Scientist: The target is a PepSY domain-containing protein from Alteromonadaceae, and the site is mostly helices and neighbouring loops.

The target sequence is: MKIILRTLLLIAYIGQGAAIAHQDHNEITSETALGIANKFVQQLTFKDFGYEVGQLNESWKSLTEANFSVIEVLEKSFIVSAANSSTNTVIYFEIAKNGSVLSVNASK

The starting nanobody, numbered sequentially rather than by an antibody scheme, is: QVQLVESGGGLAKPGGSLRLSCVATGTISDILTMGWYRQAPGKDRELVAEIASLGFKYYADSVKGRFTISRDDAKNAVYLQMSDLKSEDTAVYYCNIIDLLDRDGSLDLEYYWGQGTRVTVSS

A model of the two together, with the target as the first chain:
């Protein structure tokens, strides 16, 4: 069963300066994208969410700040790497600017 | 059912200091990011600083070296230490929290905003 993280970033906040309000609410920072990757790695150790990498083993629970990097900032997404020093493996997150995790893959 | 309580705003002189606090209460799951935005009269709201899980920090260029963000996860609190205040820092400051929820096997982000606390810097 494939379960996709949904971000409830509705554009229904219409009423005053809609374009400005949408810009203020619609995009995460690179730092938040790094935080999402960290939280998602933790969740993936508990179960398979249907991404390519499947369920991660226990060694992934101990990652620190140094294990995460923003590899690329694309027009609509971030590419974030999570490196497991214990197993010398790396996984890659594509995270939309609204915070949705689009993919988690073993290769870029 | 999440409430953000901001405090610490007020009047300061140029070169002075203020410390903003924001405490989140209610049905909180797993706080991912906490931060501060500000809006001056006639200007767009801008991100001032934020701190994400594992301590990843962002600062706007206009406040780097003068403002310091920190969080206390035991209290669900975020703080902004503002030093060397300038008239350009005059604005309403809004606390923001991004909470991560597991909704029936799907991970969702929920955004919460405070009502704002006014900071005025004038000679």
């Amino acid at each position: 069963m494939k379960i996709i993280l949904r971000t409830l970033l509705l554009i229904a906040y219409i009423g005053q300066g809609a374009a400005i309000a949408h810009q203020d609410h619609n995009e995460i920072t690179s730092e938040t994208a790094l935080g999402i990757a960290n939280k998602f790695v933790q969740q993936l150790t508990f179960k398979d969410f249907g991404y390519e990498v499947g369920q991660l083993n226990e060694s992934w629970k101990s990652l620190t700040e140094a294990n995460f990097s923003v590899i690329e900032v694309l027009e609509k997404s971030f590419i974030v790497s999570a490196a497991n020093s214990s197993t010398n493996t790396v996984i890659y997150f594509e995270i939309a600017k609204n915070g949705s995790v689009l993919s988690v893959n073993a290769s870029k | 059912q999440v409430q953000l309580v901001e405090s610490g705003g007020g009047l300061a002189k140029p070169g002075g200091s203020l410390r903003l606090s924001c405490v989140a209460t209610g049905t909180i799951s797993d706080i991912l990011t906490m931060g501060w935005y500000r809006q001056a009269p006639g200007k767009d709201r801008e991100l001032v600083a934020e701190i994400a899980s594992l301590g990843f920090k962002y600062y706007a260029d206009s406040v780097k070296g003068r403002f310091t963000i920190s969080r206390d996860d035991a209290k669900n609190a975020v703080y902004l230490q503002m030093s060397d205040l300038k008239s350009e820092d005059t604005a309403v400051y809004y606390c923001n929290i991004i909470d991560l929820l597991d909704r029936d096997g799907s991970l969702d982000l929920e955004y919460y905003w405070g009502q704002g606390t006014r900071v005025t810097v004038s000679s």

Colleague: Every structure and binding outcome here is a computed prediction, not a measurement. Mutations always refer to the nanobody, and the partners they touch belong to the target.

Scientist: Round 1 is p.Leu32Arg + p.Ser53Asp + p.Phe56Trp + p.Leu100Ser. Leu32 in CDR1 touches target Gly35 and Ile36. In CDR2, Ser53 hydrogen-bonds to Asn38 and the Gly35 backbone, while Phe56 rests on Glu31, Leu34 and Glu65. Leu100 in CDR3 meets Lys39. Is this an improvement?

Colleague: No, a large predicted regression. No reliable pose emerges, so contacts cannot identify the cause.

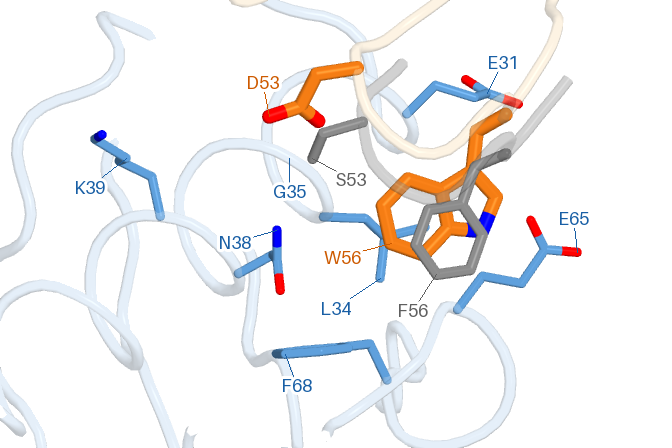
Mutations p.Phe56Trp + p.Ser53Asp are shown near target Leu34, Asn38 and Lys39, with old side chains gray, new ones orange and target residues blue. The close-ups each come from a single predicted structure, whose polar contacts are dashed; the text counts only contacts that most of the models share.

Scientist: Round 2 is p.Ser53Gly + p.Phe56Tyr + p.Asp108Leu + p.Leu109Met. Besides those CDR2 positions, it changes Asp108, which has no steady partner, and Leu109, against target Gly99. What is the verdict?

Colleague: Unfavourable; predicted binding falls sharply. The pose shifts, and although Tyr56 and Met109 add contacts, Gly53 holds none. Losing serine's hydrogen bonds may contribute.

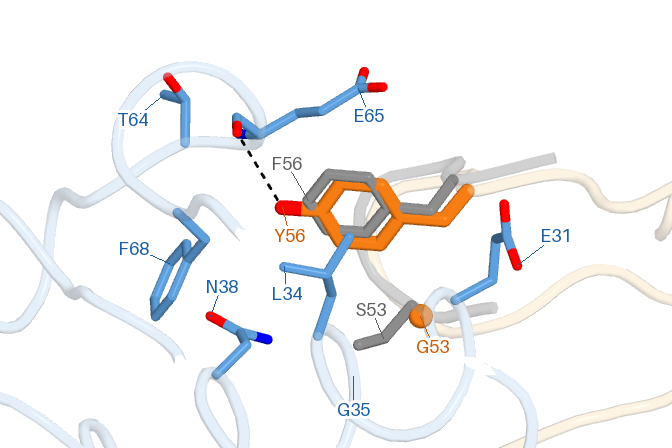
Mutations p.Phe56Tyr + p.Ser53Gly are shown with target Glu31, Asn38 and Glu65.

Scientist: Round 3, p.Asp30Glu, lengthens a CDR1 residue salt-bridged to target Lys39. Better, worse or the same?

Colleague: Worse, in the prediction. The bridge survives, but the pose moves, breaking Ser53's bond to Asn38 and Leu109's contact with Gly99. Length seems to matter even when charge is preserved.

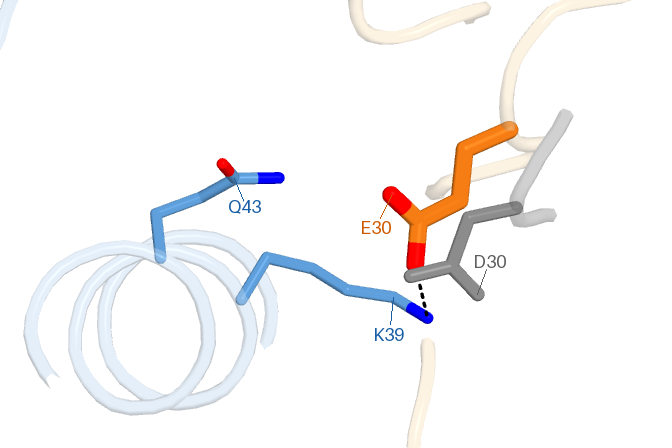
Mutation p.Asp30Glu is shown with target Lys39 and Gln43.

Scientist: Round 4 is p.Ser53Leu + p.Phe56Met + p.Ser106Val + p.Leu107Tyr. In CDR3, Ser106 has no lasting contact, while Leu107 lies against target Phe40 and Gln43. Is this a worse binder?

Colleague: Yes, it is predicted to bind far worse, with no dependable pose to explain why.

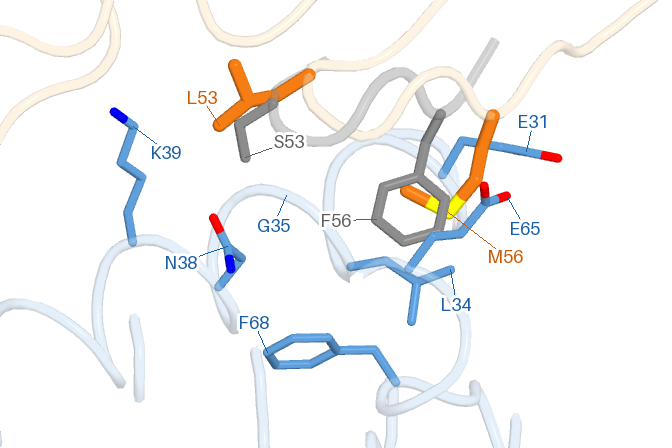
Mutations p.Phe56Met + p.Ser53Leu are shown with target Leu34, Asn38 and Lys39.

Scientist: Round 5 is p.Ser53Thr + p.Phe56Gln + p.Leu109Val + p.Tyr111Leu. The newly varied Tyr111, in CDR3, grazes target Ile28 and Asn98. Would this help or hurt?

Colleague: Hurt, badly, by prediction. The nanobody's placement becomes uncertain, and no mutation can be singled out. The start remains the best design so far.

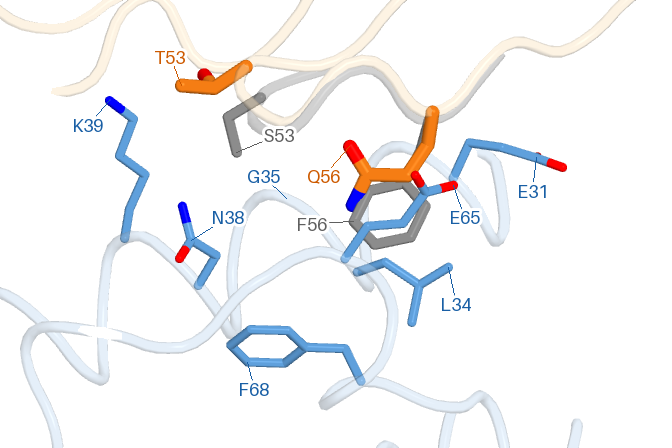
Mutations p.Phe56Gln + p.Ser53Thr are overlaid on the earlier pose near target Leu34, Asn38 and Glu65.

Scientist: Round 6 is p.Ser53Asp + p.Arg103Lys + p.Gly105Pro + p.Leu107Phe. Ser53 also leans on target Lys39; in CDR3, Arg103 has no steady partner and Gly105 brushes Lys47 and Phe49. Is this an improvement?

Colleague: Yes, a predicted improvement, and all four carry forward. In a shifted pose, Asp53 hydrogen-bonds to Asn38 and salt-bridges Lys39. Phe107 meets Phe40, Pro105 makes only glancing contacts, and Lys103 stays free. The new charge pair may help, but this round does not isolate it.

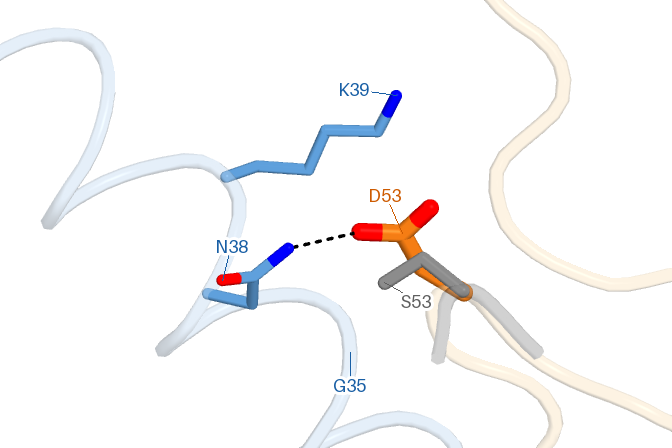
Mutation p.Ser53Asp is shown with target Gly35, Asn38 and Lys39.

Scientist: Round 7 is p.Gly55Leu + p.Pro105Ile + p.Ser106Pro + p.Phe107Trp. Gly55 in CDR2 skims target Glu65, Pro105 and Ser106 touch lightly, and Phe107 rests on Phe40. Your verdict?

Colleague: Unfavourable; computed binding drops steeply. All three CDR3 positions disengage, and binder Glu50 loses its bond to target Thr32. Moving a proline may reshape the loop, though added bulk could also matter.

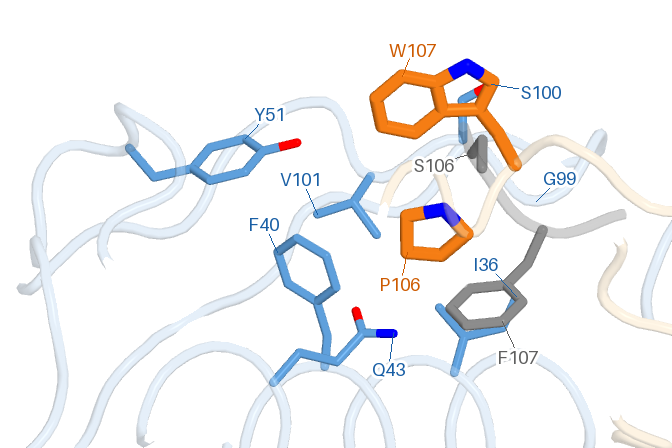
Mutations p.Phe107Trp + p.Ser106Pro are shown with target Phe40, Ser100 and Val101.

Scientist: Round 8 is p.Asp30Gln + p.Thr33Tyr + p.Asp108Gln + p.Tyr111Asn. Asp30 pairs with target Lys39, Thr33 in CDR1 hydrogen-bonds to target Thr32, and the others touch little or nothing. Better, worse or the same?

Colleague: Predicted to be much worse, without a trustworthy pose. Lost charge or crowding by tyrosine is plausible, but neither is isolated.

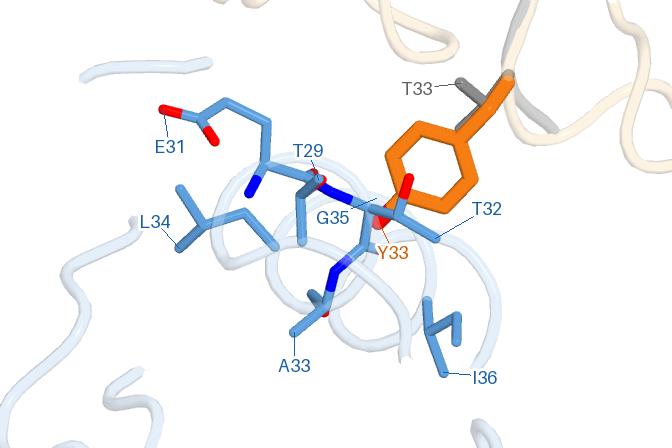
Mutation p.Thr33Tyr is overlaid on the earlier pose near target Glu31, Thr32 and Gly35.

Scientist: Round 9 is p.Leu54Ser. This CDR2 leucine nestles among target Asn38, Thr64, Glu65 and Phe68. Is binding worse?

Colleague: Yes, far worse as modelled, with no convincing pose. Small, polar serine probably cannot replace leucine's hydrophobic packing.

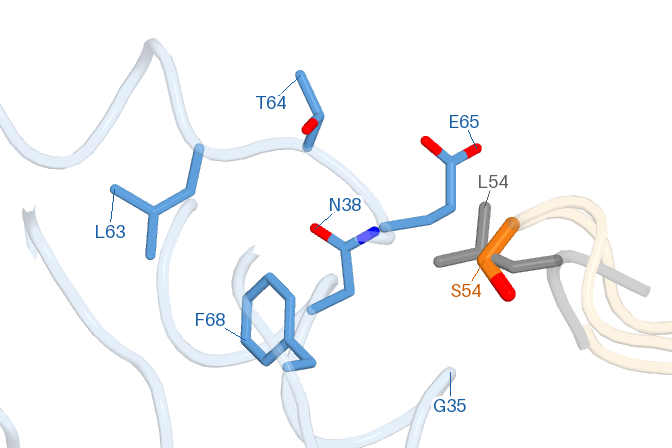
Mutation p.Leu54Ser is shown with target Asn38, Thr64, Glu65 and Phe68.

Scientist: Round 10, p.Asp53Asn, neutralises the residue bonded to target Asn38 and Lys39. Help or hurt?

Colleague: It is expected to hurt. Asn53 bonds to the Gly35 backbone but lacks the salt bridge and the Asn38 bond. Since the side chains are similar in size, the carboxylate probably matters.

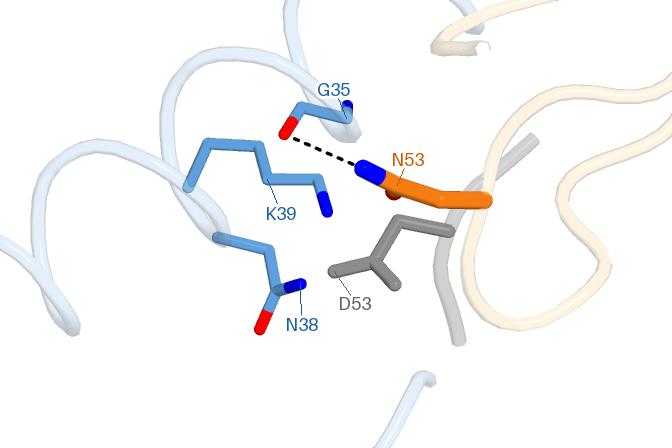
Mutation p.Asp53Asn is shown with target Gly35, Asn38 and Lys39.

Scientist: Round 11 is p.Lys57His + p.Phe107Met + p.Glu110Thr + p.Tyr111Gln. Lys57 in CDR2 grazes target Glu31, Phe107 meets Phe40, Glu110 is unengaged, and Tyr111 brushes Asn26 and Ile28. An improvement?

Colleague: No, a large predicted regression. Met107 still reaches Phe40 and some contacts appear, but the shifted pose costs binder Glu50 its bond to target Thr32, which may contribute.

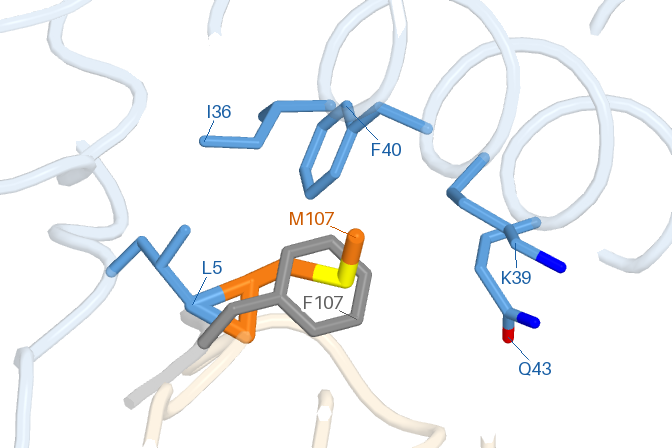
Mutation p.Phe107Met is shown with target Ile36, Phe40 and Gln43.

Scientist: Round 12 is p.Leu109Tyr. Leu109 now only skims target Ile28, Asn98 and Gly99. What is the verdict?

Colleague: Favourable; predicted binding rises, and the mutation is kept. Tyr109 lies against Ile36 and Gly99 and hydrogen-bonds to the Gly99 backbone. The pose adjusts, bringing binder Lys103 against Gln43. Tyrosine likely spans a gap, offering both a ring for packing and a hydroxyl for bonding.

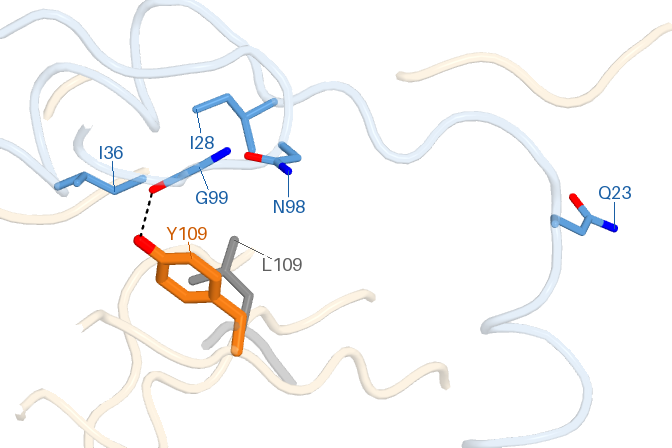
Mutation p.Leu109Tyr is shown with target Ile28, Ile36 and Gly99.

Scientist: Round 13 is p.Leu32Ser + p.Asp53Arg + p.Leu54Asp + p.Lys57Arg. The old residues touch target Ile36, Lys39, Phe68 and, faintly, Glu31, respectively. How does it compare with the best design so far?

Colleague: Far worse in the prediction, with no reliable pose. Arg53 near Lys39 and Asp54 near Glu65 could introduce repulsion, but that is conjecture.

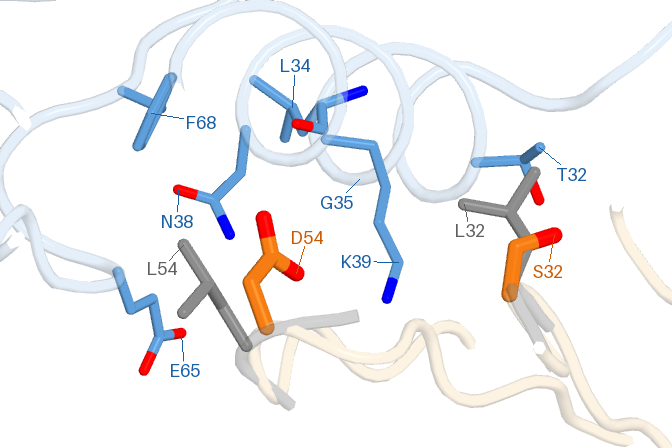
Mutations p.Leu54Asp + p.Leu32Ser are overlaid on the earlier pose near target Thr32, Glu65 and Phe68.

Scientist: Round 14 is p.Phe56Val. The ring now covers target Glu31, Leu34, Glu65 and Phe68. Is this a worse binder?

Colleague: Yes, predicted binding is much weaker. The pose shifts, and Val56 keeps the other partners but misses Phe68. It is probably too small for this surface.

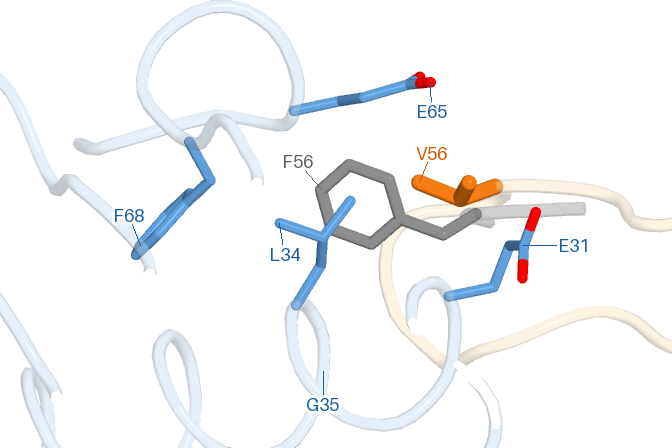
Mutation p.Phe56Val is shown with target Leu34, Glu65 and Phe68.

Scientist: Round 15 is p.Asp30Gly + p.Leu54Met + p.Tyr58Asn + p.Leu100Trp. Asp30 and Leu100 contact target Lys39, Leu54 sits by Thr64 and Phe68, and Tyr58 in CDR2 rests on Glu31. Help or hurt?

Colleague: It hurts modelled binding greatly. Trp100 reaches on to Phe40 and Gln43, but Gly30 cannot salt-bridge, Met54 misses Thr64, and Phe56 leaves Phe68. Those losses may outweigh the added packing.

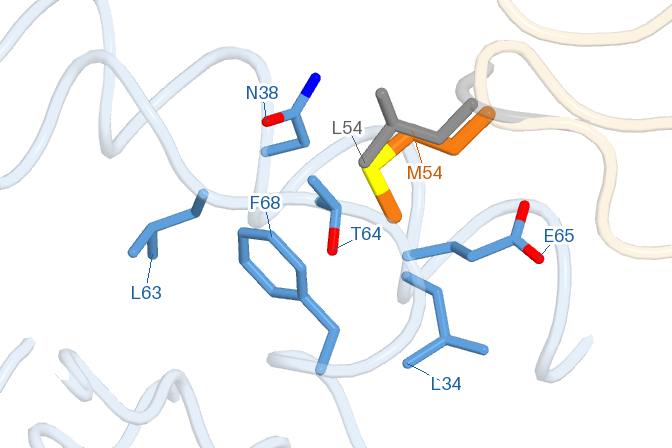
Mutation p.Leu54Met is shown with target Asn38, Thr64 and Phe68.

Scientist: Round 16 is p.Asp30Tyr + p.Tyr58Phe + p.Asp104Pro + p.Phe107His. Asp30 and CDR3's Asp104 salt-bridge target Lys39 and Lys47, respectively; Tyr58 meets Glu31; and Phe107 now contacts Ile36, Lys39, Phe40 and Gln43. An improvement?

Colleague: No, a large predicted regression. Phe58 still meets Glu31, but both bridges vanish and His107 retains only Phe40. Any of these losses could matter.

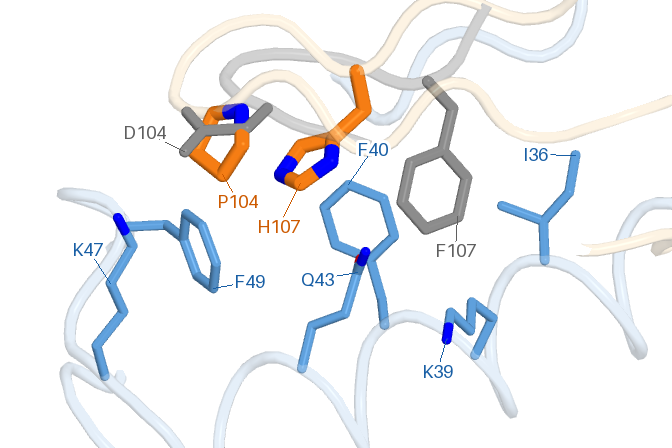
Mutations p.Phe107His + p.Asp104Pro are shown with target Phe40, Lys47 and Phe49.

Scientist: Which design is best overall?

Colleague: The one carrying p.Ser53Asp + p.Arg103Lys + p.Gly105Pro + p.Leu107Phe + p.Leu109Tyr, predicted to bind far better than the start: QVQLVESGGGLAKPGGSLRLSCVATGTISDILTMGWYRQAPGKDRELVAEIADLGFKYYADSVKGRFTISRDDAKNAVYLQMSDLKSEDTAVYYCNIIDLLDKDPSFDYEYYWGQGTRVTVSS

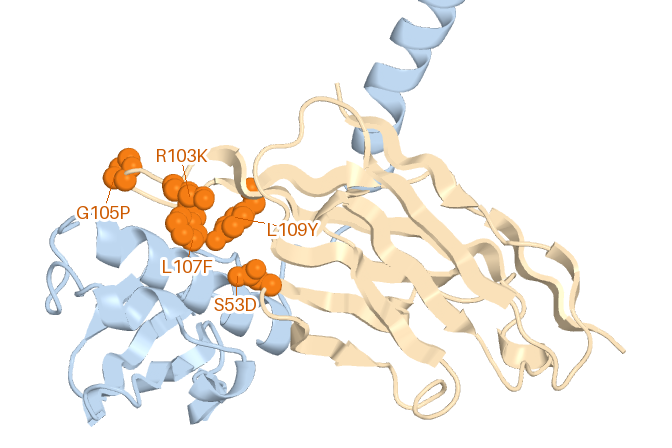
The final complex shows the target in pale blue and the binder in pale orange, with side chains that differ from the start as orange spheres.

Scientist: What does this target want from a binder?

Colleague: The predictions favour short acidic side chains at binder positions 30 and 53 for target Lys39, hydrophobic Leu54 and Phe56 around Phe68, and Tyr109 reaching Ile36 and Gly99. Single mutations support each choice.

Less directly, the modelled contacts favour keeping hydrophobic Leu32 and Phe107 against the target helix, Thr33 and Glu50 hydrogen-bonded to target Thr32, and Asp104 paired with Lys47. The predictions argue against lengthening Asp30, neutralising Asp53, shrinking Leu54 or Phe56, or trading established contacts for extra packing elsewhere.